# Sequential Edits to an Antibody Fv against a Bacterial WYL Domain-Containing Protein

Target, a bacterial WYL domain-containing protein (possibly one domain of it): MVNTHDLIAQAIREKKQITAYYQDYFREMCPHALGTKKGKPQALFYQFGGESSKGQVFPGSDTNWRCIPIEGLVGVTIREGEWYTANNHSRAQTCIDYIEVEVSI

Starting design, an antibody Fv with heavy and light variable domains: VH: EVKLVESGGGLVKPGGSLKLSCAASGFTISHYETSWVRQTPEKRLEWVVSIDPLGYTVYLDSVKGRFTVSRDNARNILYLQMTSLRSEDTAMYFCARIPDFDVDTGYPIDVWGAGTSVTVSS VL: DVLMTQTPLSLPVSLGDQASISCRSSQTLQGNKGYNSLDWFLQKPGQSPKLLIYKASYRYSGVPDRFSGSGSGTDFTLKISRVEAEDLGVYYCFQSFTLTDTFGGGTKLEIK

Structures and outcomes alike were computed, not measured; every binding effect reported here is a model's prediction. Residues are numbered sequentially along each chain.

The site on the target combined strand residues (Y22, R27, K40, W65 to P69), a short helical stretch (E71, G72) and loops (K37, K38, S52 to K54, R91, I96 to I99). It was rich in positive charge. In the starting design, the heavy chain covered the strands and helix: L54 lay against P69, E71 and G72, while D102 and D104 formed salt bridges with R66 and R91. The light chain held the 96–99 loop through N32, K33 and F97, and its D101 paired with K38.

Each design below was made from the running best, which changed only when a design was predicted to bind better.

## 1. Light G31N

With light G31N in place, predicted binding fell, and the edit was dropped. G31, in CDR-L1, had only grazed the target's D97 and Y98. N31 reached further: its side chain hydrogen-bonded to the backbone of I96 and rested on D97. Light S96 also gained a backbone hydrogen bond to K38, but heavy T105 lost its own to T94. The new local contacts do not explain the decline; one possibility is that a side chain crowds a spot suited to glycine.

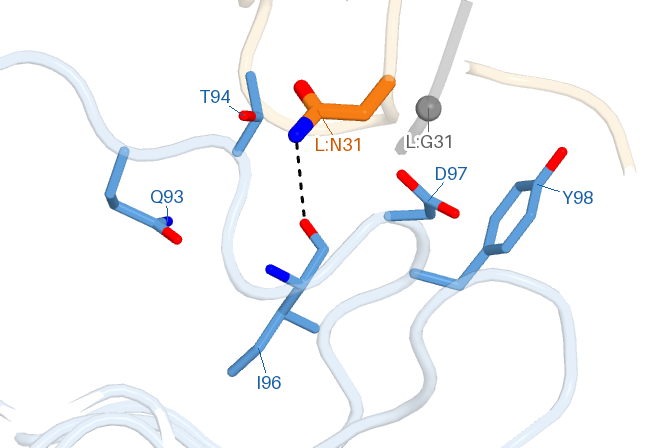
Light G31N, with the old side chain in gray, the new one in orange and target residues Q93, T94, I96, D97 and Y98 in blue. Dashes in these pictures mark polar contacts in a single prediction; the text follows the consensus of the predictions, so the two can differ.

## 2. Heavy D52I/light D101E

The heavy D52I/light D101E variant showed much poorer predicted binding, so the running best stood. Heavy D52, in CDR-H2, had lightly touched the target's K40, and light D101, in CDR-L3, had formed a salt bridge with K38. The variant's pose was too uncertain to show what replaced these contacts. Glutamate keeps the negative charge but is longer than aspartate, so the K38 pairing may be sensitive to length. The two edits were not separated.

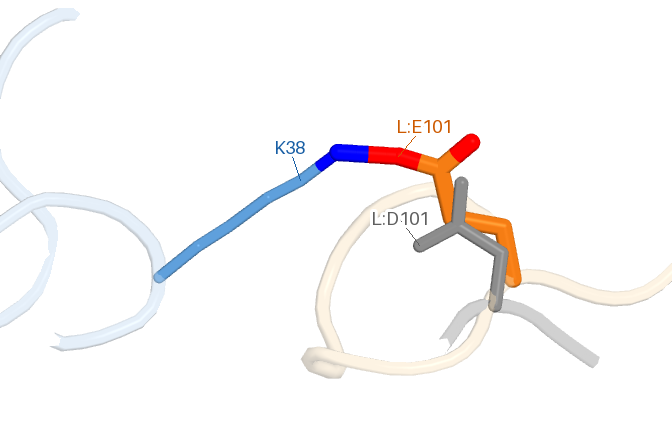
Light D101E beside target residue K38.

## 3. Light N32L/S37Y

With the running best as the baseline, light N32L/S37Y was predicted to lower affinity for the target by a wide margin, and it was not kept. Both positions are in CDR-L1. N32 had shared a backbone-to-backbone hydrogen bond with the target's D97, packed on Y98 and used its side chain to hydrogen-bond to the backbone of I99; S37 had only brushed D97. No reliable pose was obtained for the variant. Leucine's side chain cannot hydrogen-bond, a likely handicap at position 32, though S37Y may have contributed.

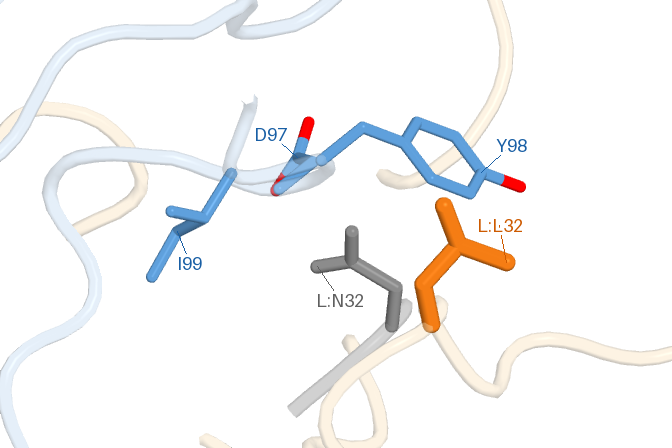
Light N32L laid onto the earlier design's pose, with target residues D97, Y98 and I99.

## 4. Heavy L54A/T105S

Following heavy L54A/T105S, the target was predicted to be bound worse than by the running best, which remained unchanged. In CDR-H2, L54 had packed on the target's P69, E71 and G72; A54 kept no lasting contact, probably because alanine is too small to fill that space. In CDR-H3, T105 had made a backbone hydrogen bond to T94, whereas S105 only grazed it. Heavy Y56 also lost its hydrogen bond to E71, and light Y35 and Y58 lost their packing on A92. Heavy D104 gained packing on W65, and light S37 a hydrogen bond to D97. The share of each edit is unknown.

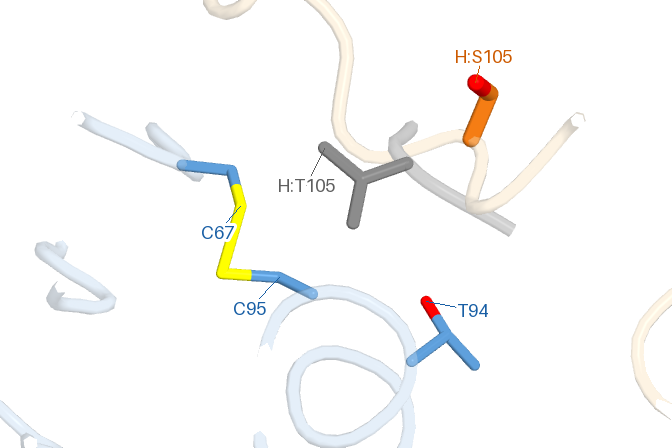
Heavy T105S near target residues C67, T94 and C95.

## 5. Light N32K/L99W

What light N32K/L99W did to predicted binding was weaken it severely, and neither edit was retained. N32 still held the target's 97–99 loop in the running best, through the backbone bond to D97, the side-chain bond to the backbone of I99 and packing on Y98. L99, in CDR-L3, only skimmed K38. The variant had no dependable pose. Lysine is longer than asparagine and positively charged, so it may not fit where asparagine did, but the pairing with L99W leaves the cause open.

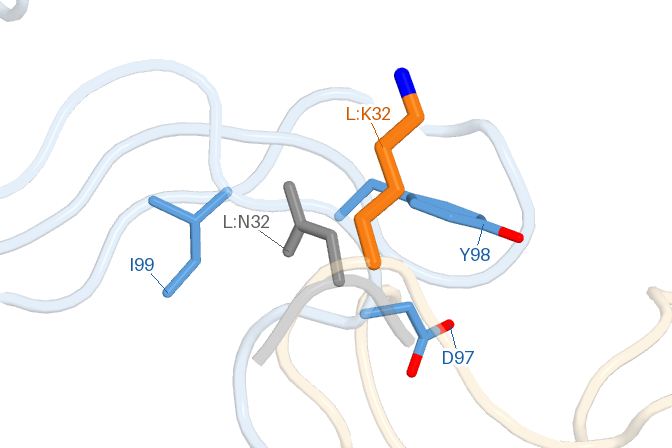
Light N32K laid onto the earlier design's pose, with target residues D97, Y98 and I99.

## 6. Light F97L

With light F97L in place, predicted binding stayed about level, and the running best was left as it was. F97, in CDR-L3, had packed on the target's D97 and Y98, and L97 packed on the same two residues. Leucine is smaller and not aromatic, but still greasy, which may be all this contact requires.

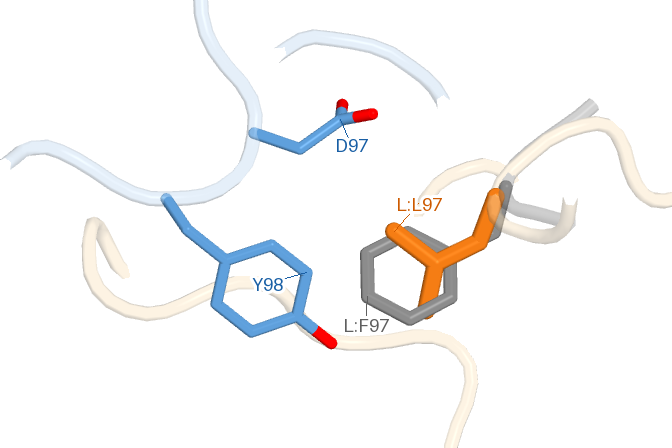
Light F97L against target residues D97 and Y98.

## 7. Light G31K/Y58R

The light G31K/Y58R variant showed far poorer predicted binding and was set aside. G31 had made only slight contact with the target's D97 and Y98, while Y58, in CDR-L2, had packed on A92. The new contacts could not be read, because the pose was not trustworthy. Lysine is much bulkier than glycine, so crowding at position 31 is again plausible, but the loss of Y58 could matter as much.

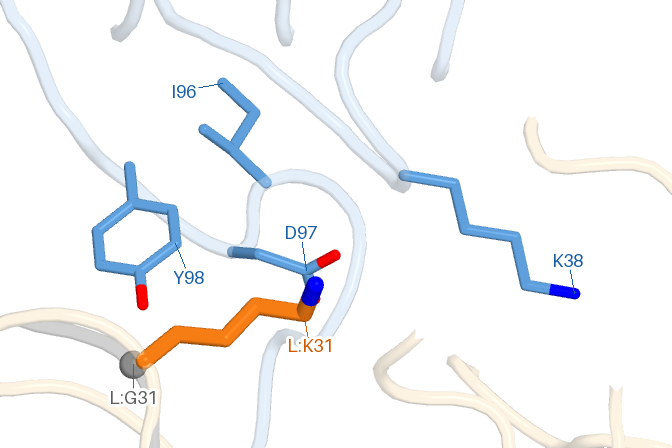
Light G31K laid onto the earlier design's pose, with target residues K38, I96, D97 and Y98.

## 8. Heavy V103S

With the running best as the baseline, heavy V103S was predicted to raise affinity for the target, and it became the new running best. V103, in CDR-H3, had made only light contact with the target's T63 and W65. S103 touched them just as lightly, along with R66, and heavy T105 lost its backbone hydrogen bond to T94. These contacts do not account for the gain. Serine's polarity may suit the surroundings better than valine's greasy side chain.

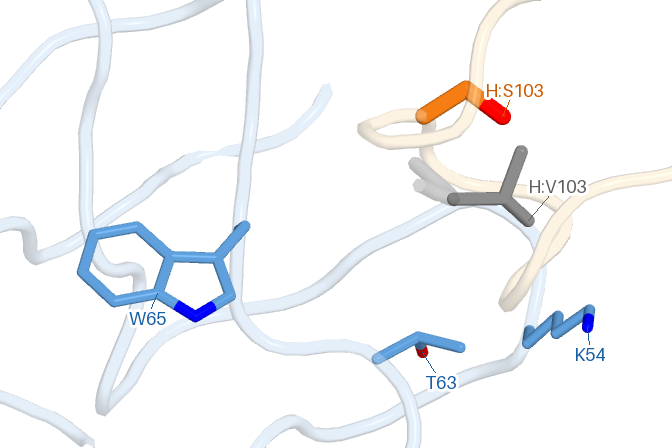
Heavy V103S near target residues K54, T63 and W65.

## 9. Heavy S103D/light G31E

Following heavy S103D/light G31E, the target was predicted to be bound far worse than by the running best, so S103 and G31 both stayed. D103 formed a salt bridge with the target's K54, where S103 had made only light contacts. E31 packed on D97, and light N32 lost its backbone-to-backbone bond with that same residue. E31 and D97 are both negative, so repulsion may have outweighed the new salt bridge, though the edits were not tested apart.

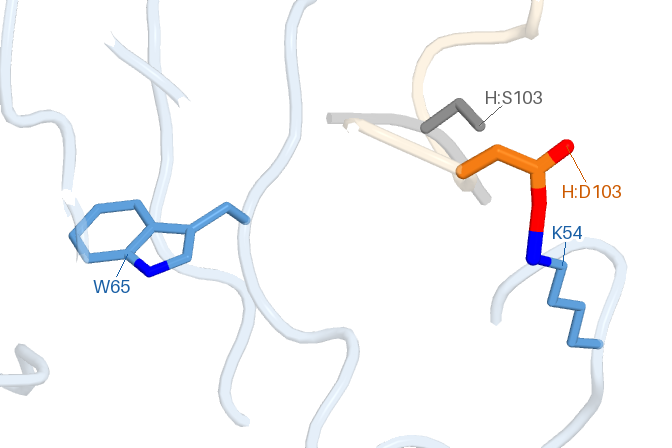
Heavy S103D near target residues K54 and W65.

## 10. Light F97L/D101Y

What light F97L/D101Y did to predicted binding was weaken it greatly, and the running best did not change. F97 had packed on the target's D97 and Y98, and D101 had paired with K38. The variant's pose was too unsure to interpret. Since F97L alone had been neutral in the starting design, suspicion falls on D101Y, which removes the negative charge facing K38. The combination does not prove it.

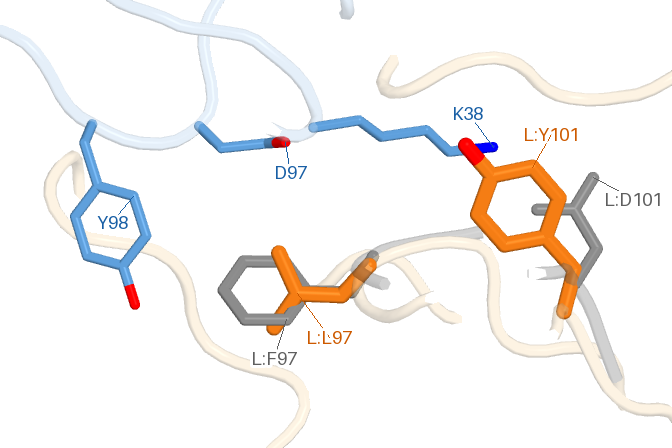
Light F97L and D101Y laid onto the earlier design's pose, with target residues K38, D97 and Y98.

## 11. Heavy D104S

With heavy D104S in place, predicted binding held about level, and D104 was kept. In the running best this CDR-H3 residue no longer paired with R91 and only grazed the target's T63 and R66. S104 had no lasting contact. There was probably little left to lose, even though the edit removed a negative charge.

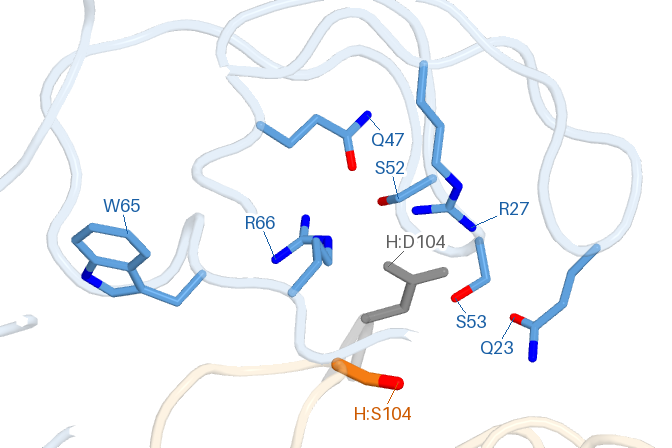
Heavy D104S near target residues Q23, R27, Q47, S52, S53, W65 and R66.

## 12. Heavy Y107D/light K33N

The heavy Y107D/light K33N variant showed better predicted binding and became the running best. In CDR-H3, Y107 had packed on the target's R91; D107 made no lasting contact. In CDR-L1, K33 had packed on I99 and paired with E102. N33 gave up that salt bridge, but its side chain hydrogen-bonded to the backbone of I96, and it packed on D97 and I99. The pose shifted, and light K55 gained a salt bridge with D97, though close to the like-charged K37. Heavy Y56 lost its packing on K40. The closer hold on the 96–99 loop may have helped, but the gain belongs to the pair.

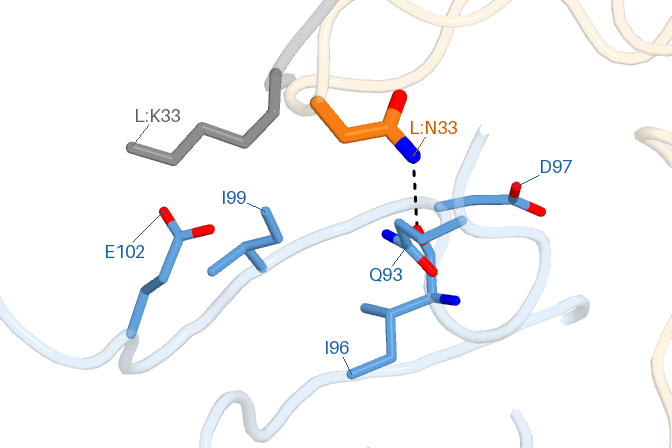
Light K33N near target residues Q93, I96, D97, I99 and E102.

## 13. Heavy H31T

With the running best as the baseline, heavy H31T was predicted to lower affinity for the target, and H31 stayed. This CDR-H1 residue had hydrogen-bonded to the target's Q23 through both backbone and side chain while packing on it. T31 kept only the packing. The loss of those hydrogen bonds is the likely reason.

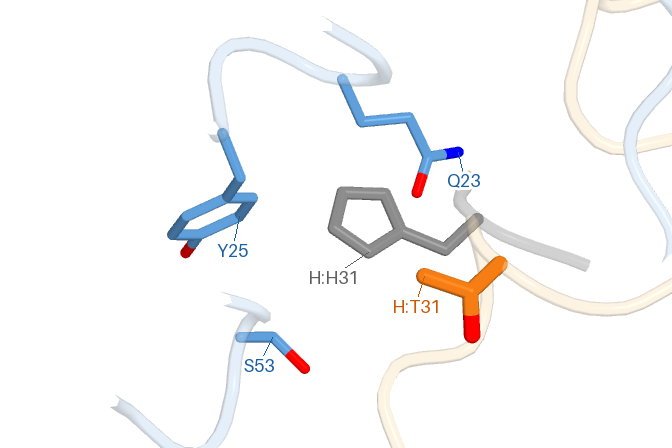
Heavy H31T near target residues Q23, Y25 and S53.

## 14. Heavy F101A/light F97L

Following heavy F101A/light F97L, the target was predicted to be bound better than by the running best, and both edits were carried forward. In CDR-H3, F101 had packed on the target's T94; A101 packed on Y22 instead. L97 kept the packing on D97 and Y98. The pose shifted again: heavy D102 gained a salt bridge with R27 and side-chain hydrogen bonds to S53, while D104 lost its salt bridges with R27 and R66. The smaller alanine may have let the loop settle differently. F97L had been neutral alone in the starting design, but the pair was not separated here.

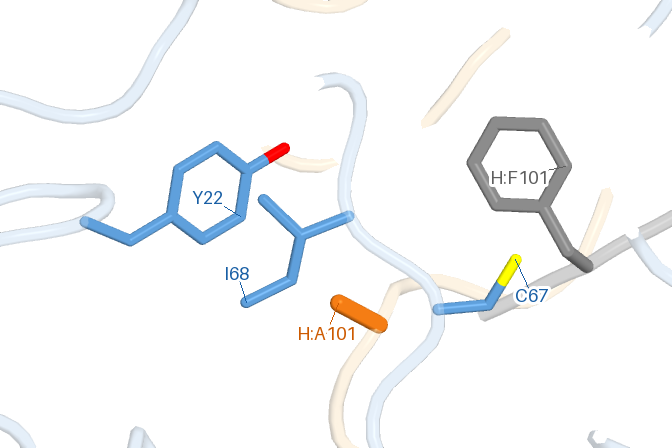
Heavy F101A, with the old binder laid onto the new pose, near target residues Y22, C67 and I68.

## 15. Heavy H31R/P53V

What heavy H31R/P53V did to predicted binding was leave it about as it was, so neither edit was adopted. R31 kept the backbone hydrogen bond to the target's Q23 and the packing on it, and added a side-chain bond to Q23's backbone and a salt bridge with D24. V53, in CDR-H2, touched Y22 and Q23 as lightly as P53 had, and also P69. Heavy L54 lost its packing on G72, which may have offset the gains.

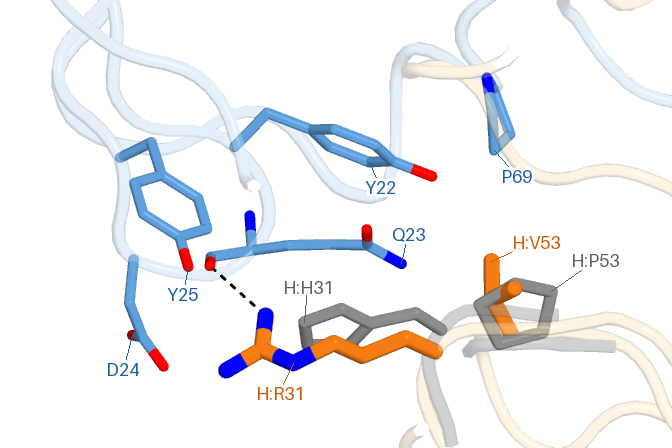
Heavy H31R and P53V near target residues Y22, Q23, D24, Y25 and P69.

## Overall best design

The overall best was the design from section 14, carrying heavy F101A, V103S and Y107D with light K33N and F97L. It was predicted to bind far better than the starting design.

Final design, heavy and light variable domains: VH: EVKLVESGGGLVKPGGSLKLSCAASGFTISHYETSWVRQTPEKRLEWVVSIDPLGYTVYLDSVKGRFTVSRDNARNILYLQMTSLRSEDTAMYFCARIPDADSDTGDPIDVWGAGTSVTVSS VL: DVLMTQTPLSLPVSLGDQASISCRSSQTLQGNNGYNSLDWFLQKPGQSPKLLIYKASYRYSGVPDRFSGSGSGTDFTLKISRVEAEDLGVYYCFQSLTLTDTFGGGTKLEIK

Its interface was modelled with confidence. Heavy D102 sat at the center, with salt bridges to the target's R27 and R66 and hydrogen bonds to S53 and K54. Heavy D107 now paired with K37, and heavy D52 with K40.

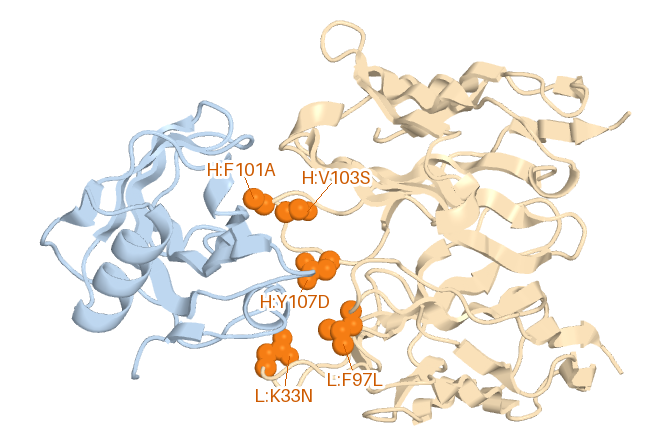
The whole final complex, with the target in pale blue, the binder in pale orange and the side chains that differ from the start as orange spheres.

## What this target wants from a binder

The predictions favored negative side chains against the target's positive patches. Heavy D102 engaged R27 and R66 but was never varied, so its importance is inferred from contacts alone. Light D101 faced K38, and both replacements, glutamate and tyrosine, came in pairs that did far worse. Heavy D104 tolerated serine when its contacts were slight; that was not retested after the pose shifted.

The target's 96–99 loop favored a close, polar light chain. N32 appeared worth keeping, although leucine and lysine were each tried only alongside another edit. Asparagine at 33 arrived in a successful pair. Position 31 favored glycine: asparagine alone did worse, and lysine and glutamate did far worse in pairs. Position 97 needed a greasy side chain, with leucine and phenylalanine equivalent when compared directly.

On the heavy chain, position 31 favored hydrogen bonding to Q23 over packing alone; arginine held level in a pair. L54 appeared to need its bulk against P69, E71 and G72. Position 103 favored small, uncharged serine over valine, while aspartate fared far worse in a pair. Alanine at 101 and aspartate at 107 each came with a gain, but neither was isolated.

The predictions advise against filling the space at light G31, giving up the negative charge opposite K38, or judging an edit by its new contacts alone: S103D gained a salt bridge in a design that fared far worse.